Nanobody swaps against the conjugal transfer protein TrbM

The target is the bacterial conjugal transfer protein TrbM: MKNTVITAVLLCAFAAGTAHAEEKADPNDPCVMVLCLAGKLDGSSPVECDPMYKSFMSIRKKNKHGFLPNHTADARKKKLNECPAADAGTVNKIISSFGRLKSF

The starting nanobody, numbered sequentially rather than by an antibody scheme: QVQLVESGGGLVQAGASLRLSCAASGSFADARNAIAGWYRQAPGKQRELVAAIFSISSGTNYADSVKGRFTISRDRAKNMVYLQMNSLKPEDTAVYYCNFFAFKKGRLTDSWGQGTQVTVSS

This is the structural model for those sequences.
Amino acid sequence: MKNTVITAVLLCAFAAGTAHAEEKADPNDPCVMVLCLAGKLDGSSPVECDPMYKSFMSIRKKNKHGFLPNHTADARKKKLNECPAADAGTVNKIISSFGRLKSF
Amino acid sequence: QVQLVESGGGLVQAGASLRLSCAASGSFADARNAIAGWYRQAPGKQRELVAAIFSISSGTNYADSVKGRFTISRDRAKNMVYLQMNSLKPEDTAVYYCNFFAFKKGRLTDSWGQGTQVTVSS
């Protein structure tokens, strides 16, 4: 029963620590990638998202005959769908606009 | 940063409804590049996504186990996120956490509330 009181105190300290969890953005994080690309569709392209745009564009499929736009779009869609919170509508809009591009 | 306060949990009978509320405040609370969500954790289990809503598109995503029963919504004017939970089952018993995942000015914030208990008795 003492663990109830100790647990509550430790959980409060734990919770205070979790409120402090700001981290440097990982350009390969699929959720950050979706956030930046959705912003770009909405007309907002802050320079802080440039690494995420570059990471998305680095996903490419090709064969001996060159760049494969449709396979590239499928690979990019698979990457964005790794974000558990991303809805199909948002991902589909991003891929429809950017999924087949070689560059911005 | 973002502070999140959940409310609306409680003990209810199977078949009942509850509405969870999450009040967001702080410097990222109005971020356009944000995903607001509800996660839950039952004893002995890992935290799982219940529902998420995208600020820009208002697109929503739901766990299969809650589709058709739960609805996430957001009031951006009030910085509120809601989870309407209908047709509750004992399996929905868990601590429910509000989550706000936002990207602003090159900084990512992944903020969590302290949780609100939902208990569904048979």

Every structure here is a computed model, and every outcome is predicted from such models rather than measured.

Would the binder swaps R32K+G59N+N61L hurt how this nanobody sticks to the target? Result: Yes, they are predicted to hurt badly. In the parent, here the starting design, R32 forms a salt bridge with target D42, and N61 hydrogen-bonds to the backbone of target P84. Leucine's side chain cannot make that bond, but the mutant cannot be placed reliably, so the cause is uncertain.

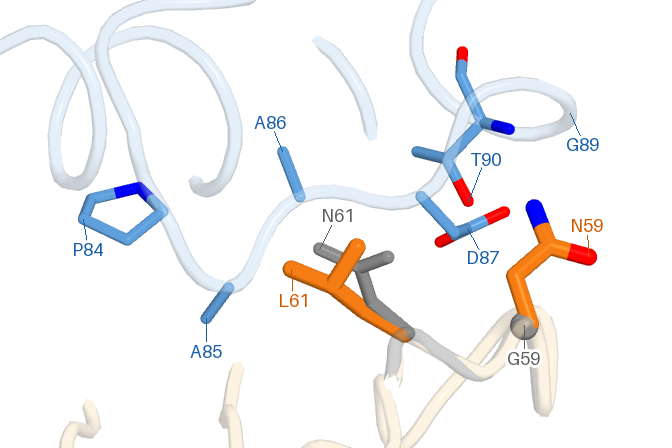
N61L and G59N laid onto the parent's pose near target P84, D87 and T90, with old side chains gray, new ones orange and target residues blue. Dashes in these pictures mark polar contacts in a single prediction; only those that persist from model to model count as bonds in the text.

Does I35V+F54L+K105S raise, lower or preserve binding? Result: It likely preserves it, and the parent stays. Binder V35 still rests on target L35, while L54 keeps target T90 but gives up V34 and A86. Binder S105 only grazes target E48. The smaller side chains seem tolerated, although the binder settles differently.

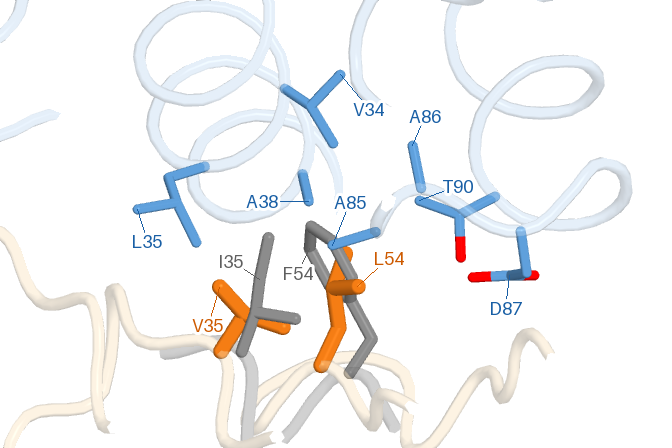
F54L and I35V beside target V34, L35, A86 and T90.

Does the N33Y+T109S mutant bind more tightly than the parent? Result: Yes, far more tightly by prediction, and it becomes the parent. In CDR1, N33 lay against only target L35. Tyrosine also reaches target C36, G39, P46 and C49 and hydrogen-bonds to S44. Binder position 109 merely brushes target E22 either way, so the ring covering this largely nonpolar patch is the likelier cause, though it is not tested alone.

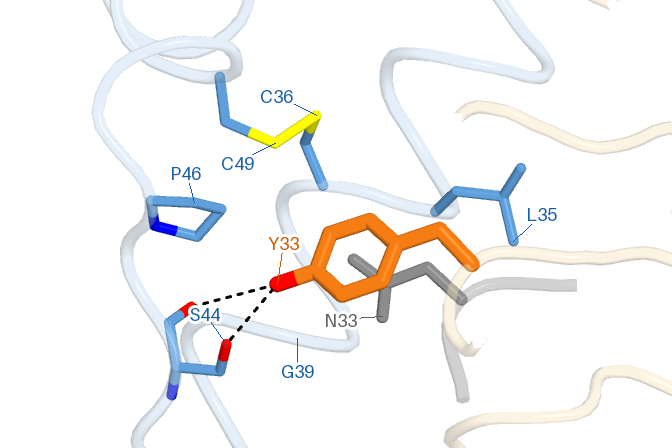
N33Y among target L35, C36, G39, S44, P46 and C49.

How would binding shift if the binder took on I35F+L108Y? Result: It would likely weaken sharply, so the parent stands. Binder F35 adds target V34, C83 and A86. In CDR3, Y108 gains a hydrogen bond to target E23 but leaves V32. Elsewhere, binder Y33 loses target C49, and binder F54 changes partners. Two larger rings may disturb their neighbors, but the contacts do not clearly explain the drop.

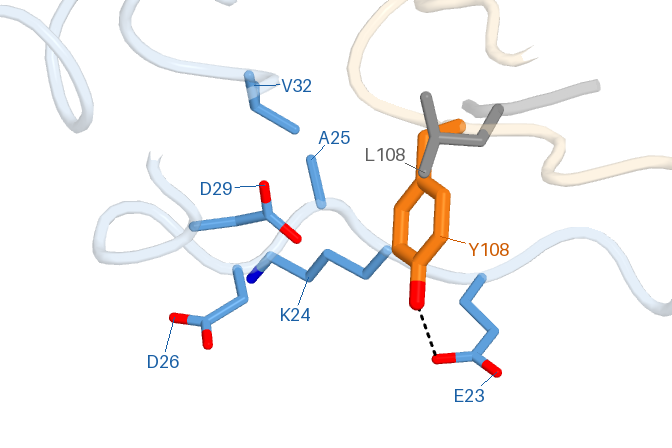
L108Y near target E23, K24, A25 and V32.

Would I35F+G59T+R107Y hurt the binder's hold? Result: No, it should help, actually, and this mutant is the new parent. Binder F35 again spreads over target V34, L35, C83, A85 and A86. In CDR2, T59 supplies a hydroxyl that glycine lacked, hydrogen-bonding to target D87 and T90. Binder Y107 lies along target E23 and now K24. Since I35F also appears in the previous mutant, its companions evidently matter.

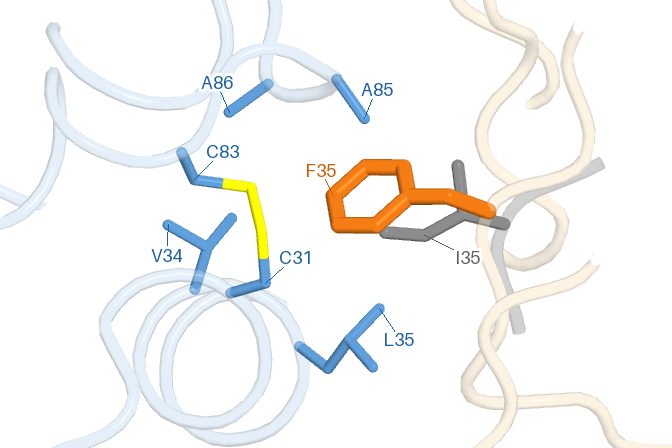
I35F among target C31, V34, L35, C83, A85 and A86.

Does S57L+F103L+L108Y raise, lower or preserve binding? Result: It is predicted to lower it greatly. In CDR3, F103 sat against target A25, V32, C36, E48, C49 and M52, whereas leucine only skims that area. Binder Y108 loses target V32 and the backbone hydrogen bond to E23. New contacts from binder L57 to target A38 and T90 apparently cannot compensate, and the parent stays.

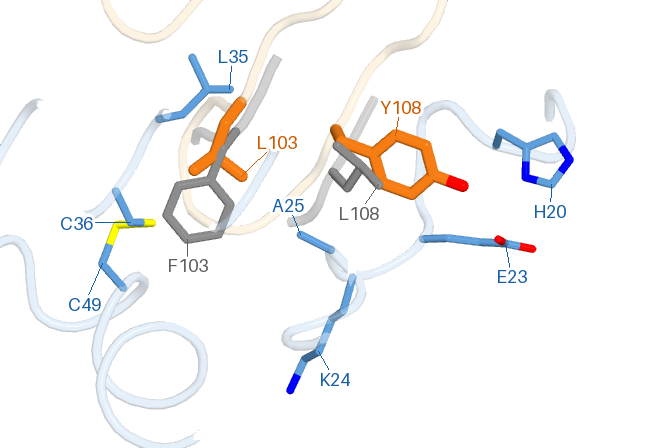
L108Y and F103L near target E23, A25, C36 and C49.

Does the S57L+K105R+L108Y mutant bind more tightly than the parent? Result: No, less tightly in the model, so it is dropped. Binder L57 again meets target A38 and T90, and R105, like the lysine before it, hardly reaches target E48. Binder Y108 leaves target V32 but keeps its backbone bond to E23. Retaining that bond and binder F103 may explain why this loss is milder than the preceding one.

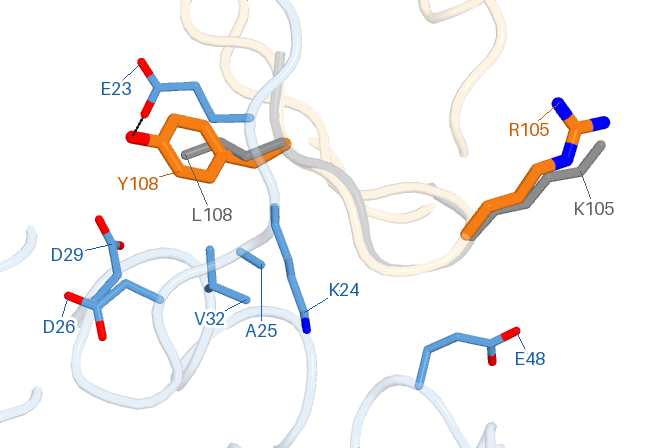
L108Y and K105R near target E23, A25, V32 and E48.

How would binding shift with F103V+S109D? Result: It would probably weaken a great deal. Binder V103 reaches only target L35 and C36, and D109 has no lasting contact. The whole binder moves, and its Y33 comes off target L35 and C36. Valine may be too short to replace the ring, and aspartate may be repelled by target E22. Neither swap is kept.

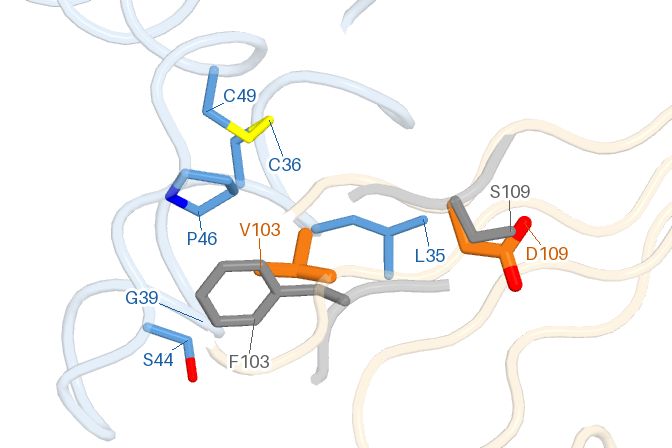
F103V and S109D, with the parent laid onto the new pose and target L35, C36 and C49 drawn.

Would Y33F+Y107R+L108F hurt how the binder sticks? Result: Yes, it is predicted to hurt severely. Lacking a hydroxyl, binder F33 loses the hydrogen bond to target S44, and it also leaves L35 and C36. Binder F108 extends to target C36 and M52, perhaps crowding binder F103, which loses target A25 and V32. A salt bridge from binder R107 to target E22 does not rescue the mutant.

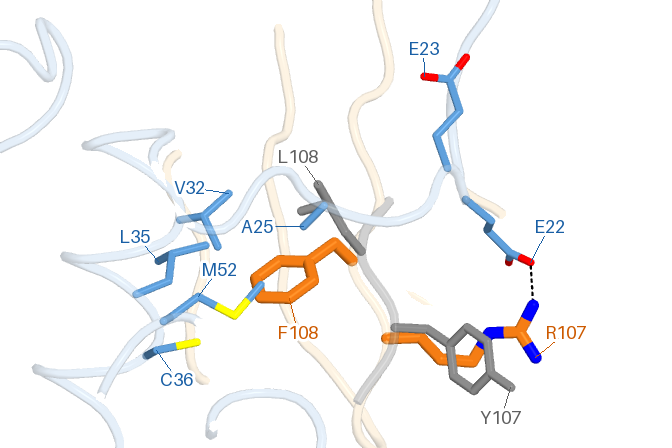
L108F and Y107R near target E22, V32, C36 and M52, with the parent laid onto the new pose.

Does A34I+T59I+K105R raise, lower or preserve binding? Result: It lowers predicted binding steeply, leaving the parent in place. Binder positions 34 and 105 have only glancing contacts before and after. Isoleucine at 59 is branched like threonine but has no hydroxyl, and the hydrogen bonds to target D87 and T90 disappear. That is a plausible cause, though added bulk at binder position 34 could also distort CDR1.

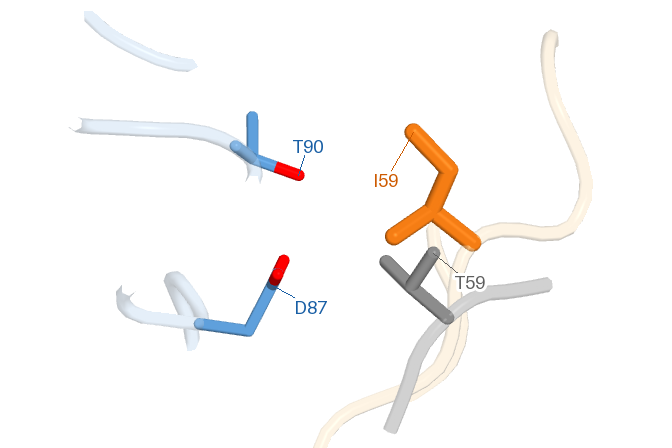
T59I beside target D87 and T90.

Does the F35R+N61K+L108H mutant bind more tightly than the parent? Result: No, it should bind far less tightly. Of the broad patch under binder F35, arginine retains only target A85. Binder K61 keeps the bonds to the target backbone, while H108 loses target V32. Placing a charge on a nonpolar surface is probably costly, and the mutant is set aside.

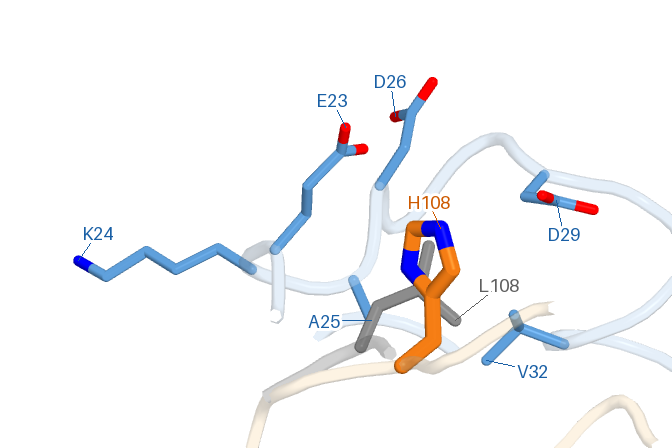
L108H near target E23, A25 and V32.

How would binding shift if the binder took on N61W+K105H+L108M? Result: It would likely become much weaker, so the parent remains. Binder W61 gives up asparagine's hydrogen bonds to the backbone of target P84 and A86, and nearby binder T59 loses its bond to target D87. Binder M108 keeps its contacts and adds others, while H105 stays peripheral. Suspicion therefore falls on the bulky tryptophan.

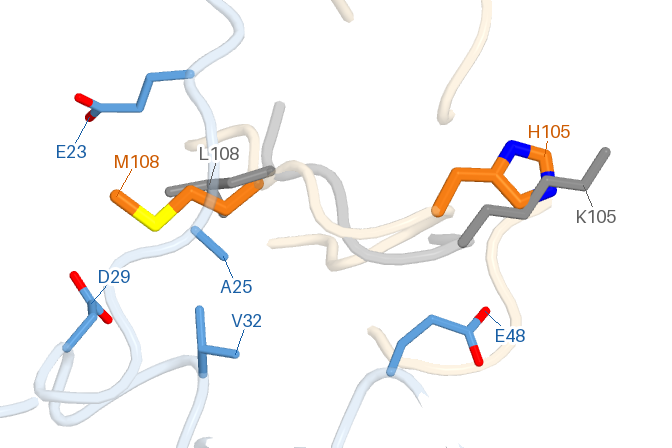
L108M and K105H near target E23, D29, V32 and E48.

Would F28Y+G106I+S111Q hurt the binder's hold? Result: Yes, a large loss is expected, and nothing carries forward. Binder Y28 adds a hydrogen bond to target E22, I106 adds target K24 and E48 while keeping its backbone bond to A25, and binder Q111 brushes target H20. These contacts do not explain the loss. Possibly CDR3 needs a backbone shape that glycine adopts more easily.

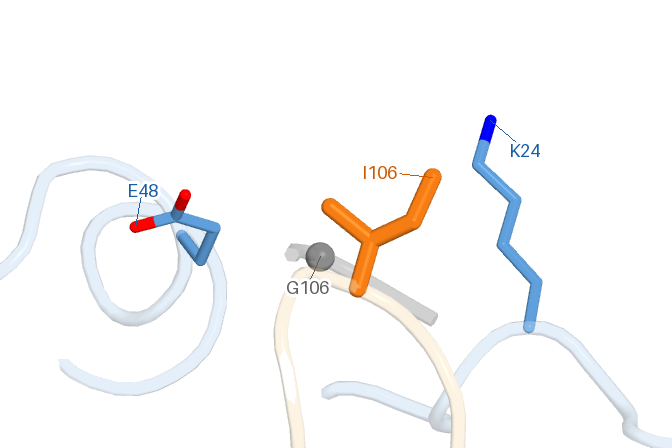
G106I beside target K24 and E48.

Does S27H+F101L+Y107T raise, lower or preserve binding? Result: It probably lowers it. Binder H27 loses serine's hydrogen bond to target E22. Binder L101 keeps target C31 but no longer covers V32 and L35, and binder T107 trades target K24 for E22. Both the missing bond and the thinner nonpolar cover could contribute, and the parent is retained.

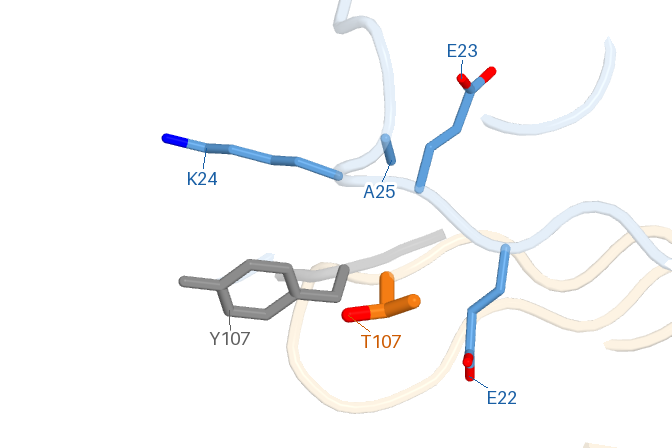
Y107T near target E22, E23, K24 and A25.

Does the G106T+Y107W+D110E mutant bind more tightly than the parent? Result: No, less tightly by prediction, so it is not kept. Binder T106 and W107 preserve the old contacts, with T106 adding target E48, and binder E110 gains a backbone bond with target A21. Binder F28 does come away from target E22, but the contacts offer little explanation. Once again, replacing G106 accompanies a loss.

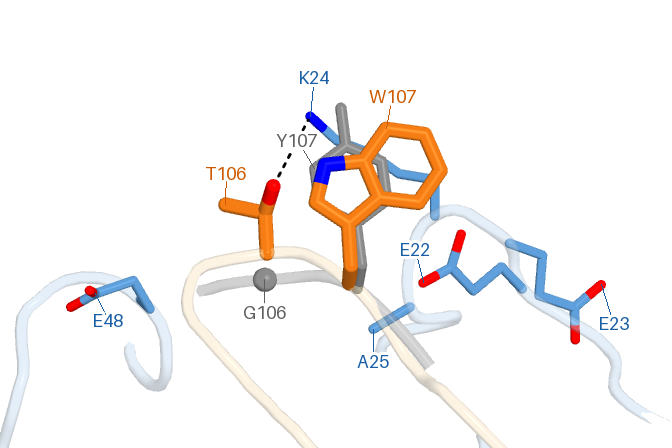
Y107W and G106T near target E23, K24, A25 and E48.

How would binding shift with Y33F+L108Y+D110N? Result: It would likely weaken greatly, and the parent holds. Binder F33 stays on its patch but cannot hydrogen-bond to target S44. Binder Y108 exchanges target V32 for closer contact with E23, and binder N110 sheds a charge while still only grazing target H20. These modest changes leave the size of the drop unexplained.

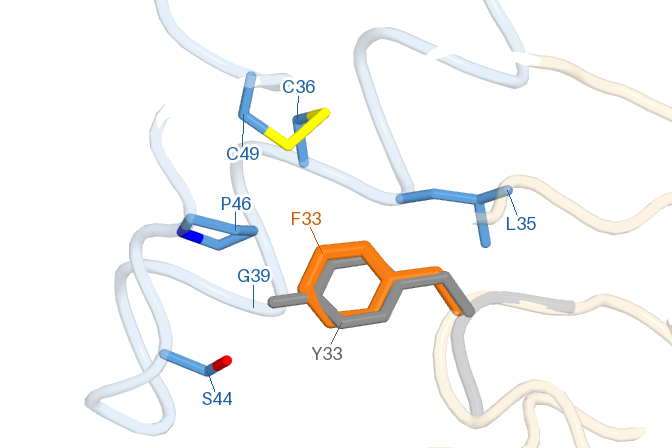
Y33F among target L35, C36, G39, S44, P46 and C49.

Would Y33F+T59S+F103L hurt how the binder sticks? Result: No, likely no real effect, and the parent is unchanged. Binder S59 keeps a hydroxyl and the bonds to target D87 and T90. Binder F33 covers tyrosine's patch plus target C49, while L103 makes only light contact. So neither the hydroxyl at 33 nor the ring at 103 appears indispensable, and earlier losses cannot be pinned on Y33F or F103L alone.

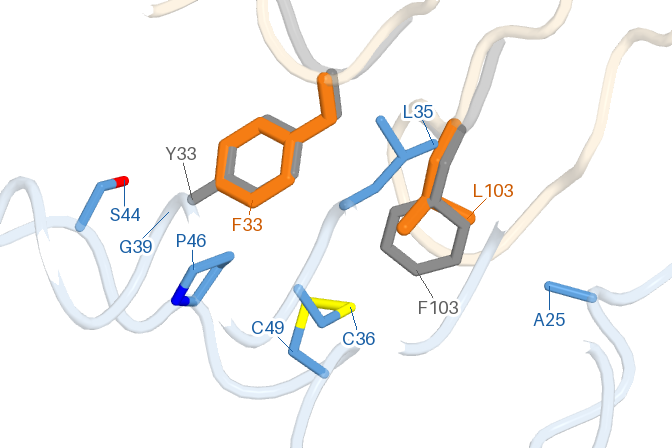
Y33F and F103L near target A25, L35, C36, S44 and C49.

Does F54L+K105R+L108Y raise, lower or preserve binding? Result: It raises predicted binding, and the mutant replaces the parent. In CDR2, L54 keeps target T90 but releases L35 and A38. Binder I56 picks up target A38, binder F35 gains target C31, and binder R32 bonds to target S44. Binder Y108 adds a hydrogen bond to target E23, while R105 stays marginal. K105R+L108Y fared worse alongside S57L, so the difference lies in CDR2, where a smaller residue at 54 may let its neighbors settle closer.

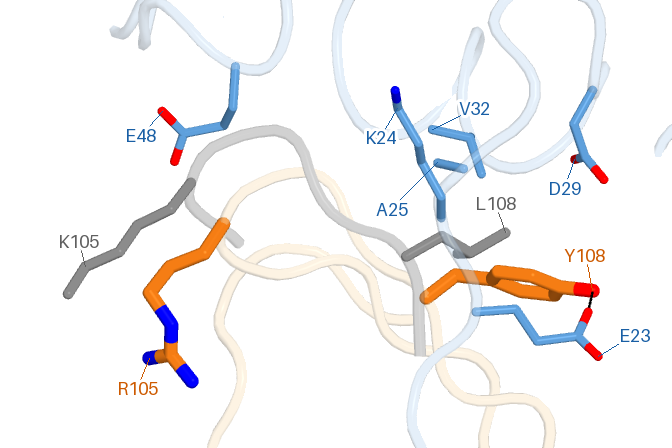
L108Y and K105R beside target E23, K24, A25, V32 and E48.

This last mutant is the best design overall, predicted to bind far better than the start. It carries N33Y+I35F+F54L+G59T+K105R+R107Y+L108Y+T109S.

Its sequence: QVQLVESGGGLVQAGASLRLSCAASGSFADARYAFAGWYRQAPGKQRELVAAILSISSTTNYADSVKGRFTISRDRAKNMVYLQMNSLKPEDTAVYYCNFFAFKRGYYSDSWGQGTQVTVSS

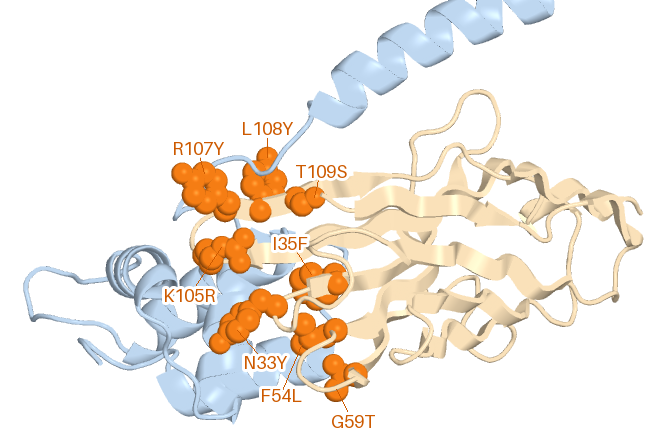
The whole final complex, with the target pale blue, the binder pale orange and side chains that differ from the start as orange spheres.

What, then, does TrbM want from a binder? The predictions favor aromatic cover over the nonpolar surface around target V32, L35 and C36. Binder Y33 arrives with the largest gain, F35 spans from that helix to target C83, A85 and A86, and binder F101 and F103 complete the cover. Phenylalanine at 33 and leucine at 103 are tolerated in only one of the combinations tried.

Around this core, the predictions favor compact hydrogen-bonding side chains: threonine or serine at binder position 59 for target D87 and T90, and asparagine at 61 for the target backbone. In CDR3, they favor keeping G106 and the backbone bonds to target E23 and A25. Tyrosine fits at binder position 107, but at 108 it is part of a gain only alongside F54L and K105R.

The models argue against a charge at binder position 35, a side chain as short as valine at 103, and larger nonpolar residues at 57, 59, 61 or 106. Since every mutant combines swaps, each of these preferences is an inference that may change with the neighboring residues.